# Fitting a nanobody to a D-alanyl carrier protein

The surface this nanobody covers is a mostly helical patch of hydrophobic side chains, edged by polar residues and charged loops. It belongs to the D-alanyl carrier protein of Listeriaceae.

Target sequence: MAFREDVLEILEEITESEEVVENTSVHLFDEGLLDSMATVQLLIEVESRLGITVPVSEFDRDEWATPDQIIAKLEELK

Starting nanobody: EVQLVESGGGVVQPGGSLRLSCAASGFTVGDYLMYWYRQAAGIERELIASIFNPGLIDYVDSVKGRFTISRDNSENTMYLQMNSLRAEDTGLYYCAKAPPYRGPVTRAQLEERSVWGQGTLVTVSS

This is the structural model for those sequences.
Amino acid sequence: MAFREDVLEILEEITESEEVVENTSVHLFDEGLLDSMATVQLLIEVESRLGITVPVSEFDRDEWATPDQIIAKLEELK
Amino acid sequence: EVQLVESGGGVVQPGGSLRLSCAASGFTVGDYLMYWYRQAAGIERELIASIFNPGLIDYVDSVKGRFTISRDNSENTMYLQMNSLRAEDTGLYYCAKAPPYRGPVTRAQLEERSVWGQGTLVTVSS
Repeated sequence: MAFREDVLEILEEITESEEVVENTSVHLFDEGLLDSMATVQLLIEVESRLGITVPVSEFDRDEWATPDQIIAKLEELK
Repeated sequence: EVQLVESGGGVVQPGGSLRLSCAASGFTVGDYLMYWYRQAAGIERELIASIFNPGLIDYVDSVKGRFTISRDNSENTMYLQMNSLRAEDTGLYYCAKAPPYRGPVTRAQLEERSVWGQGTLVTVSS
């Protein structure tokens, strides 16, 4: 629970939208909530706040498309 | 030392094409977010295209469908193919490389910490 809440907080801060917390199945790139620059911000925050390093080559917009999917991917890398 | 050198700018008629190059040294272009900005006289720089990896490329709406960002890892070079050029595309074009994964979290801080080239001028005029 704390991990999930931490990731959602990061996503809300980066996207500046409560939608990512209210609908964790929202398609972030399709809805314009994330883009390439915001993805860099996400990876920086995840490393800084959660200690997880995500290589650029591991990120995939189709597999990291929703808040739930991002949480699951980060859980695997934790 | 990290350096970026843009080239390929010039004068072209409306409807024409140009390919810009961004030659990189001191890092591998495939390891970082890279992007293109442009700046018309008296206006702030505008982000126009970025490439995180081949599956995550973004364009500003005004260039979508006309410009294509790419990179060639064997040449350590990023490209911007510009087709169907318009007068409003006139400006100084910069390439940039995002900073390492540590540091400030705001978009402005990311852009300030990026490494920038000196720019290449594109003039679209009849």

Every structure and binding effect here is computed, not measured. Residues are numbered sequentially along each chain rather than by an antibody scheme.

At the start, the binder's CDR1 meets target S36, M37 and V40. CDR2 hydrogen-bonds to target S36 and reaches across to V56 and F59, while CDR3 covers the target from D35 to I44. Each mutant is built on the running best and compared with it.

## F to L at position 52, Y to P at 101, P to A at 104

Would these substitutions be a gain or a loss for predicted binding? Neither, so the start remains the running best.

Binder F52 lies against target T39, V40, L43, V56 and F59, whereas the smaller leucine keeps only T39 and V56. Binder P101 still meets target I44, and position 104 stays peripheral. The contacts do not explain why the lost packing costs nothing overall.

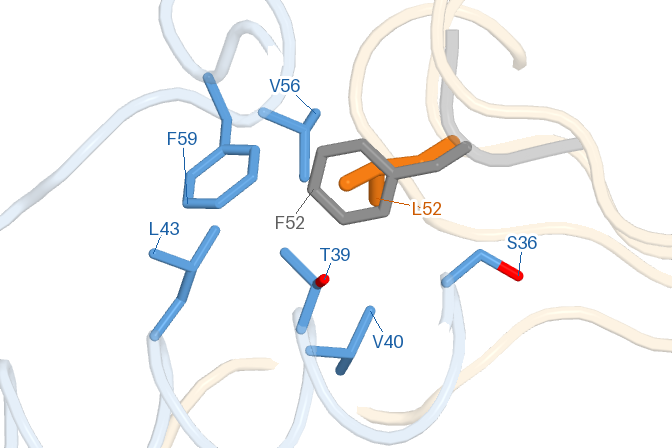
F to L at position 52, with the old side chain gray, the new one orange, and target residues including T39, V56 and F59 blue. Throughout, dashed lines are the polar contacts of just the one model drawn; the text goes by what most predictions agree on, which may be fewer bonds.

## Y to L at position 101

Does leucine here leave predicted binding better or worse? Neither; it looks about equal, and tyrosine stays.

Binder Y101 rests on target I44. The mutant cannot be placed reliably, so leucine's contacts are unknown.

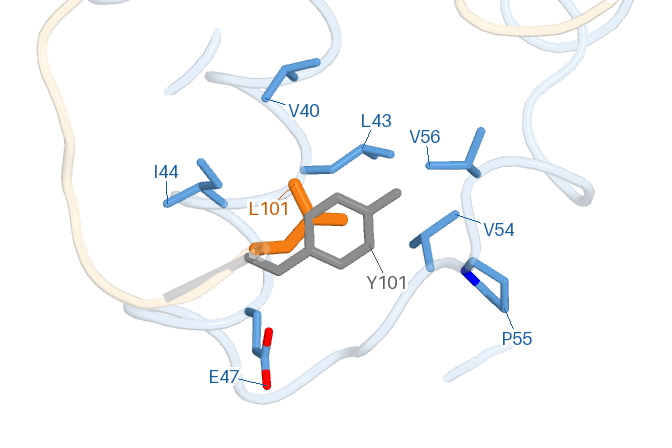
Y to L at position 101, beside target V40, L43 and I44.

## L to R at position 33, D to N at 58, L to Y at 110

True or false: this mutant would outperform the running best? False, it is predicted to underperform.

Binder L33 covers target S36, M37 and V40, binder D58 hydrogen-bonds to target S36, and binder L110 meets target V40 and Q41. The mutant's placement is uncertain. Arginine may bring an unwelcome charge to a greasy patch, but any of the three could be responsible.

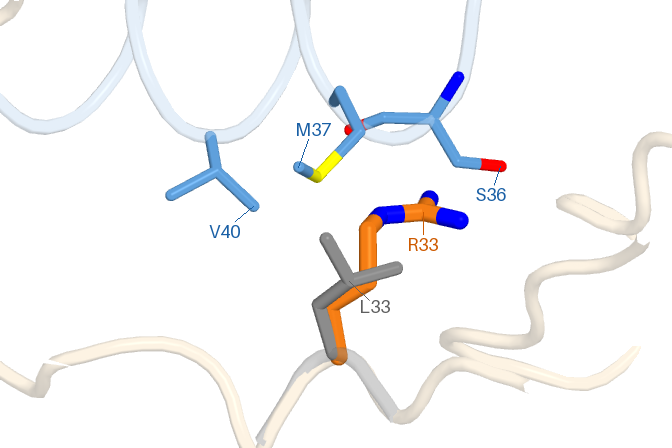
L to R at position 33, laid onto the earlier design's pose near target S36, M37 and V40.

## E to I at position 111

Could isoleucine cost the binder some of its grip? No, the predicted grip tightens, and this mutant becomes the running best.

Binder E111 only grazes target M37. Isoleucine packs against that methionine, and binder L47 now does too. A hydrocarbon side chain is probably a better neighbor for it than a carboxylate, which prefers water.

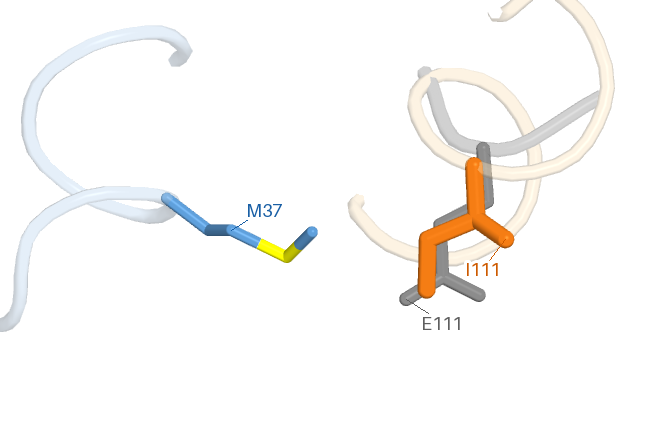
E to I at position 111, beside target M37.

## G to W at position 55, D to I at 58, R to T at 107

Is predicted binding enhanced in this mutant? No, it is greatly diminished.

Binder G55 brushes target R61, binder D58 hydrogen-bonds to target S36, and binder R107 forms a salt bridge with target D35. No dependable complex emerges for the mutant. Isoleucine cannot replace those hydrogen bonds, nor threonine the salt bridge, and tryptophan adds bulk, so several causes are plausible.

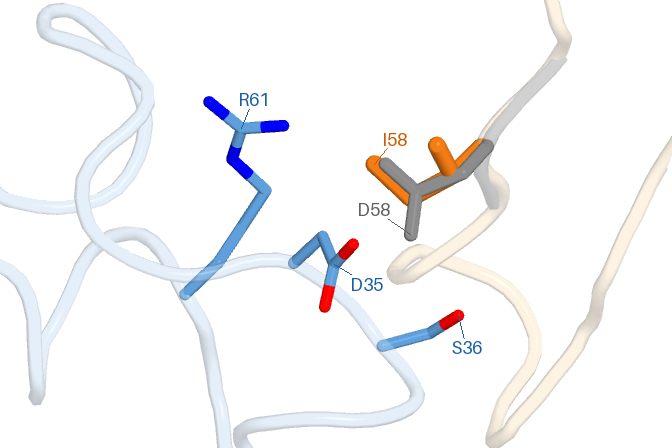
D to I at position 58, laid onto the earlier design's pose near target D35, S36 and R61.

## Y to L at position 101, alongside I111

Does this substitution damage binding now that the binder carries I111? It does; predicted binding suffers.

Binder Y101 now meets target V40, I44 and V56. Leucine trades V56 for target L43, and the backbone of binder V105 loses its hydrogen bond to target Q41, which may explain the drop. The same substitution tied earlier, so its effect seems to depend on its surroundings.

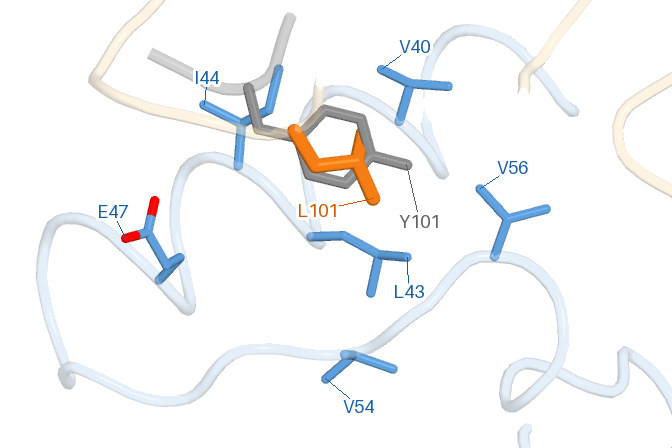
Y to L at position 101, among target V40, L43, I44 and V56.

## Y to W at position 101

Would tryptophan be a gain or a loss? Neither, by prediction, and it is not kept.

Of tyrosine's target partners, V40, I44 and V56, the larger ring retains only I44. The other contacts appear dispensable here.

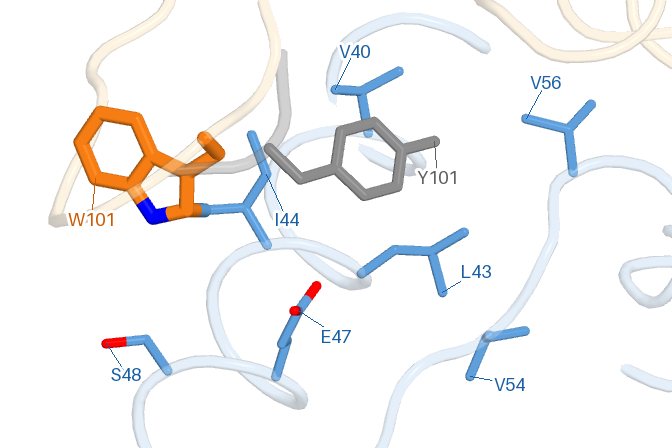
Y to W at position 101, near target V40, I44 and V56.

## D to W at position 31, L to W at 33, Y to I at 35

Do these CDR1 substitutions leave predicted binding better or worse? Far worse.

Binder D31 only skims target V56, but binder L33 and Y35 both press on target M37. The mutant has no trustworthy placement. Tryptophan at 33 might crowd the helix and isoleucine at 35 might leave a gap, though neither is tested alone.

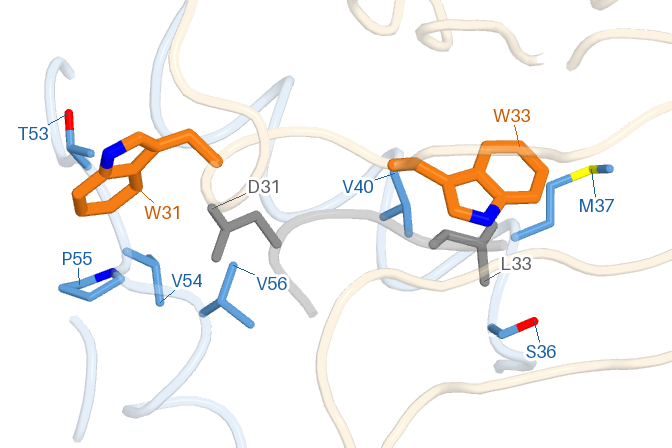
L to W at position 33 and D to W at 31, with target S36, M37, V40 and V56.

## D to K at position 58

True or false: the lysine mutant would outperform the running best? False, it is predicted to fall far behind.

Binder D58 sits against target D35 and hydrogen-bonds to both the backbone and side chain of target S36. Lysine looks like a natural partner for D35, yet the mutant cannot be positioned with confidence. The short carboxylate's hydrogen bonds probably matter more than pairing opposite charges.

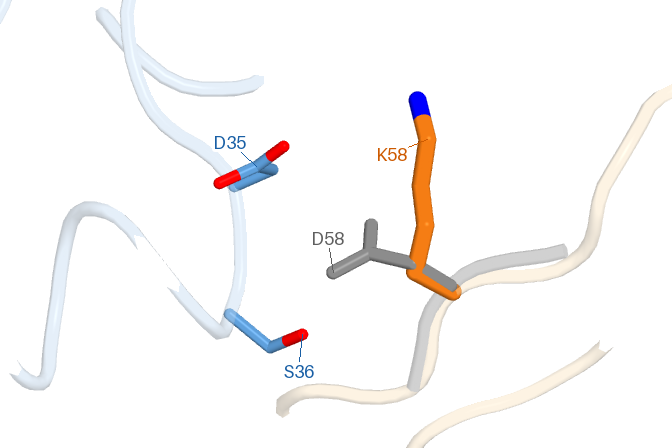
D to K at position 58, beside target D35 and S36.

## Y to N at position 101

Could asparagine cost the binder some grip? No, the predicted grip stays about as before, and the running best stands.

Asparagine gives up tyrosine's contacts with target V40 and V56, keeps I44, and hydrogen-bonds to target E47. The polar contact may offset the lost packing.

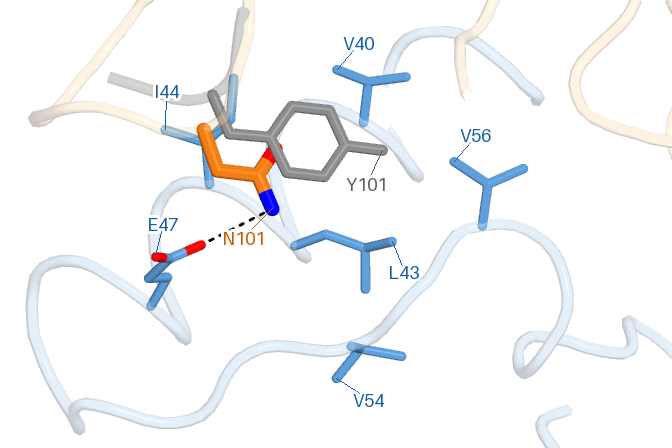
Y to N at position 101, near target I44 and E47.

## G to T at position 103

Does threonine enhance predicted binding? No, it is essentially unaltered, so glycine stays.

Binder G103 lightly brushes target I44 and S48, and threonine brushes only I44. Binder P104 gains packing against target E45 while binder V105 loses it against target I44, changes that may cancel.

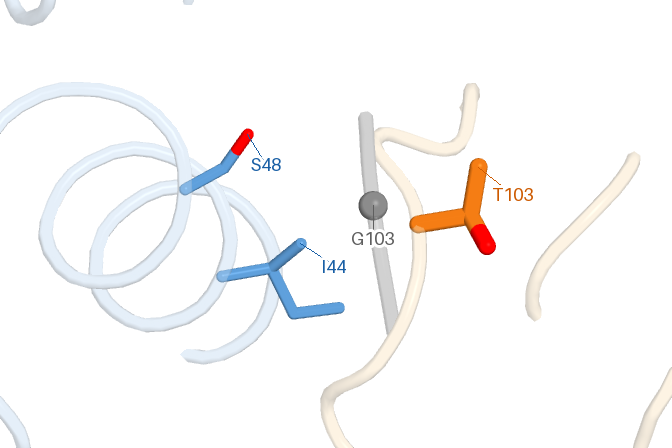
G to T at position 103, near target I44 and S48.

## F to E at position 52, Y to F at 101, V to L at 105

Does this combination damage binding? It does; predicted binding suffers badly.

Binder F52 occupies the hydrophobic patch around target V40, L43 and F59, while binder Y101 and V105 meet target I44. The new contacts cannot be assigned reliably. Burying glutamate's charge is the likeliest problem, but the substitutions are not separated.

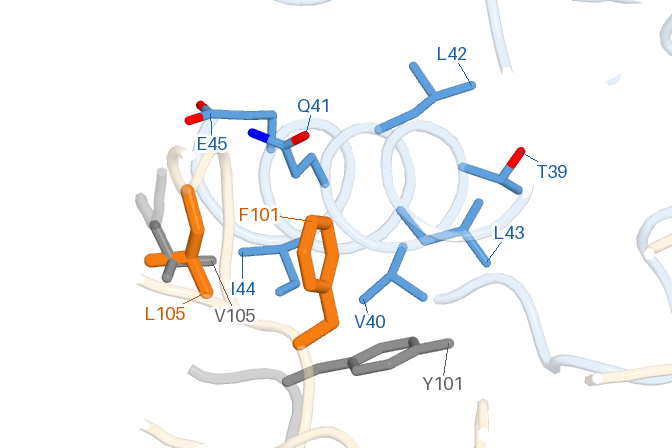
Y to F at position 101 and V to L at 105, laid onto the earlier design's pose near target V40, Q41 and I44.

## G to S at position 55, Y to L at 101, P to S at 104

Would this trio be a gain or a loss? A predicted gain, and all three enter the running best.

Where binder G55 hardly reaches target R61, serine hydrogen-bonds to its backbone and rests against target D60. Binder L101 again trades target V56 for L43, position 104 stays peripheral, and binder L47 leaves target M37. Since leucine alone does worse on this background, the serines presumably help. S55 has the clearest new contacts, although no mutant isolates it.

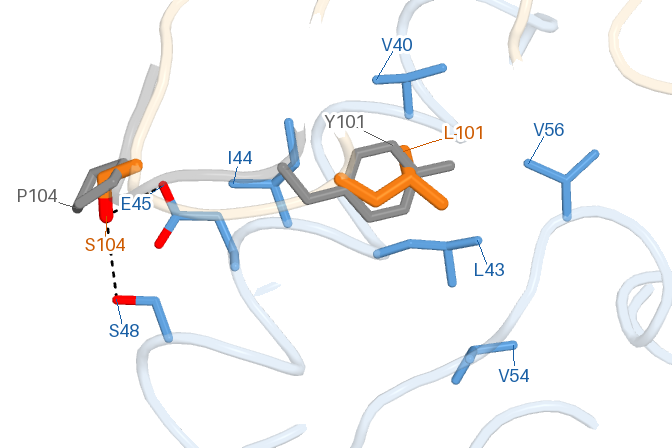
Y to L at position 101 and P to S at 104, with target V40, L43, I44 and E45.

## A to I at position 98

Does isoleucine leave predicted binding better or worse? Better, and it is carried forward.

Binder A98 has no consistent contact with the target, whereas the longer isoleucine reaches target M37. Enclosing that methionine more fully seems to outweigh binder L101's loss of target V40 and L43.

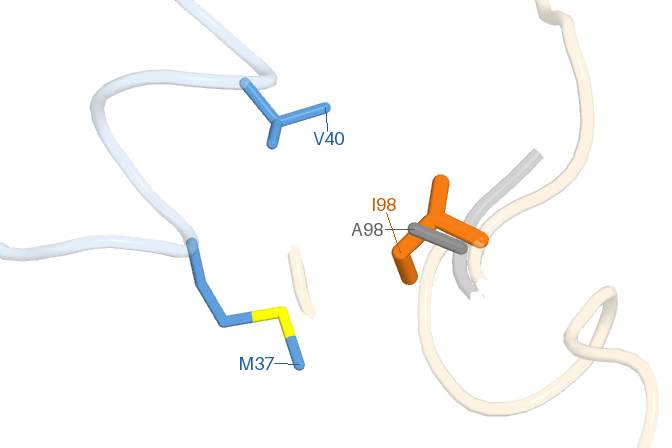
A to I at position 98, beside target M37 and V40.

## D to Y at position 58

True or false: the tyrosine mutant would outperform the running best? False, it is expected to bind far more weakly.

Binder D58 holds target S36 despite lying close to the like charge of target D35. Tyrosine removes that repulsion but yields no convincing complex. Its bulky ring probably cannot reproduce aspartate's hydrogen-bond geometry.

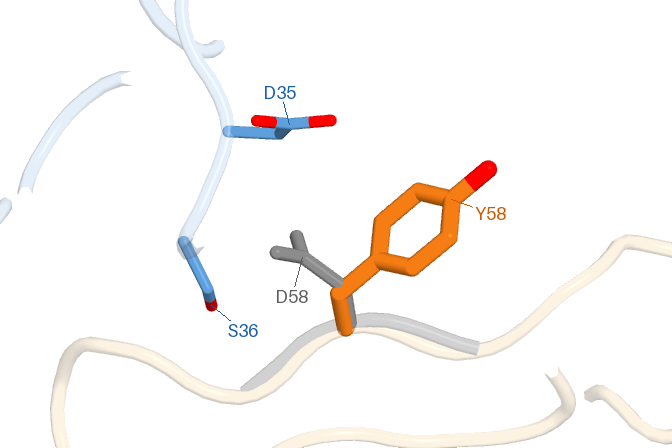
D to Y at position 58, laid onto the earlier design's pose near target D35 and S36.

## I to W at position 111

Could tryptophan cost the binder some grip? Yes, the predicted grip loosens.

In the running best, binder I111 now touches target M37 only lightly, and tryptophan makes no lasting target contact. The large ring may fit poorly, but so small a change in contacts does not fully explain the loss.

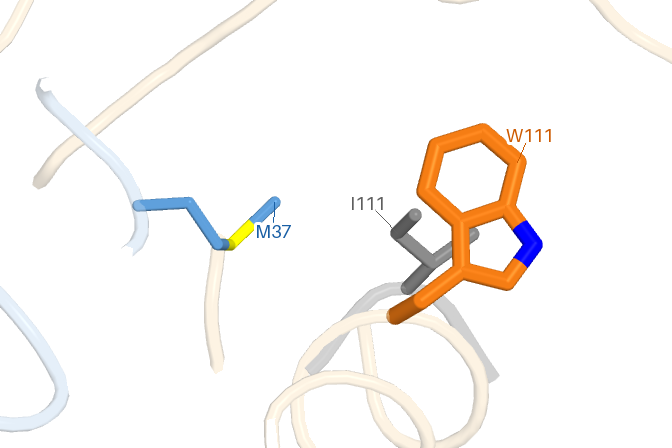
I to W at position 111, with target M37.

## S to E at position 55

Does glutamate enhance predicted binding? No, it diminishes it sharply.

Glutamate lies against target R61 but lacks serine's hydrogen bond to its backbone, and it brings negative charge near target D60 and D62. Binder N53 also loses its bond to target V56, and binder L56 its packing against target F59. Repulsion plausibly unsettles this stretch of CDR2.

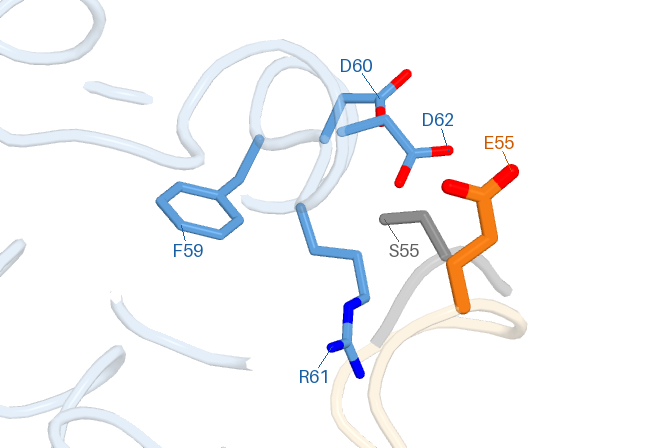
S to E at position 55, among target F59, D60, R61 and D62.

## N to S at position 53

Does serine here damage binding? It does; predicted binding falls steeply.

Binder N53 hydrogen-bonds to the target backbone at V56 and F59, while serine scarcely reaches F59. Binder S55 and L110 also lose their packing against target D60 and Q41, respectively. An amide can donate and accept through separate atoms, a bridge the shorter hydroxyl probably cannot span.

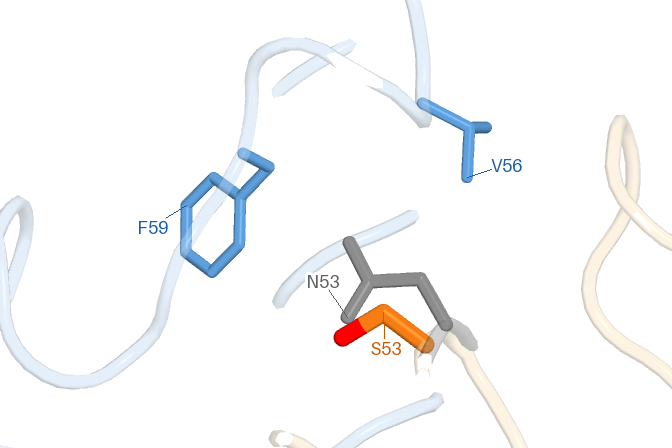
N to S at position 53, beside target V56 and F59.

## The resulting nanobody

The overall best carries G to S at position 55, A to I at 98, Y to L at 101, P to S at 104 and E to I at 111. It is predicted to bind far better than the start, with moderate confidence in its modelled interface.

Final sequence: EVQLVESGGGVVQPGGSLRLSCAASGFTVGDYLMYWYRQAAGIERELIASIFNPSLIDYVDSVKGRFTISRDNSENTMYLQMNSLRAEDTGLYYCAKIPPLRGSVTRAQLIERSVWGQGTLVTVSS

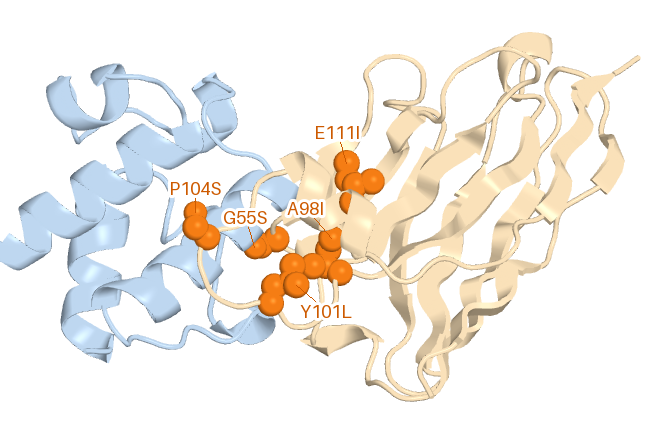
The whole final complex, with the target pale blue, the binder pale orange, and side chains that differ from the start as orange spheres.

## What this target wants from a binder

The predictions favor short, precisely placed polar side chains in CDR2: D58 for target S36, N53 for the target backbone at V56 and F59, and S55 for the backbone of target R61. Beside them, binder F52 and L56 supply hydrophobic packing.

They also favor a hydrophobic collar around target M37. Isoleucines at binder positions 98 and 111 each help, joining L33, Y35 and L110, while binder R107 pairs with target D35. Along the helix, the final model has hydrogen bonds from binder G103, S104 and V105 to target S48, E45 and Q41, respectively. Binder position 101 is more forgiving, with varied side chains meeting target I44.

On the binder, the predictions argue against lysine or tyrosine at 58, shortening N53, an acid at 55 and tryptophan at 111. Charge at 33 or 52 also looks risky, though that evidence comes only from combined substitutions. Above all, they favor keeping well-placed hydrogen bonds over trading them for a nearby opposite charge.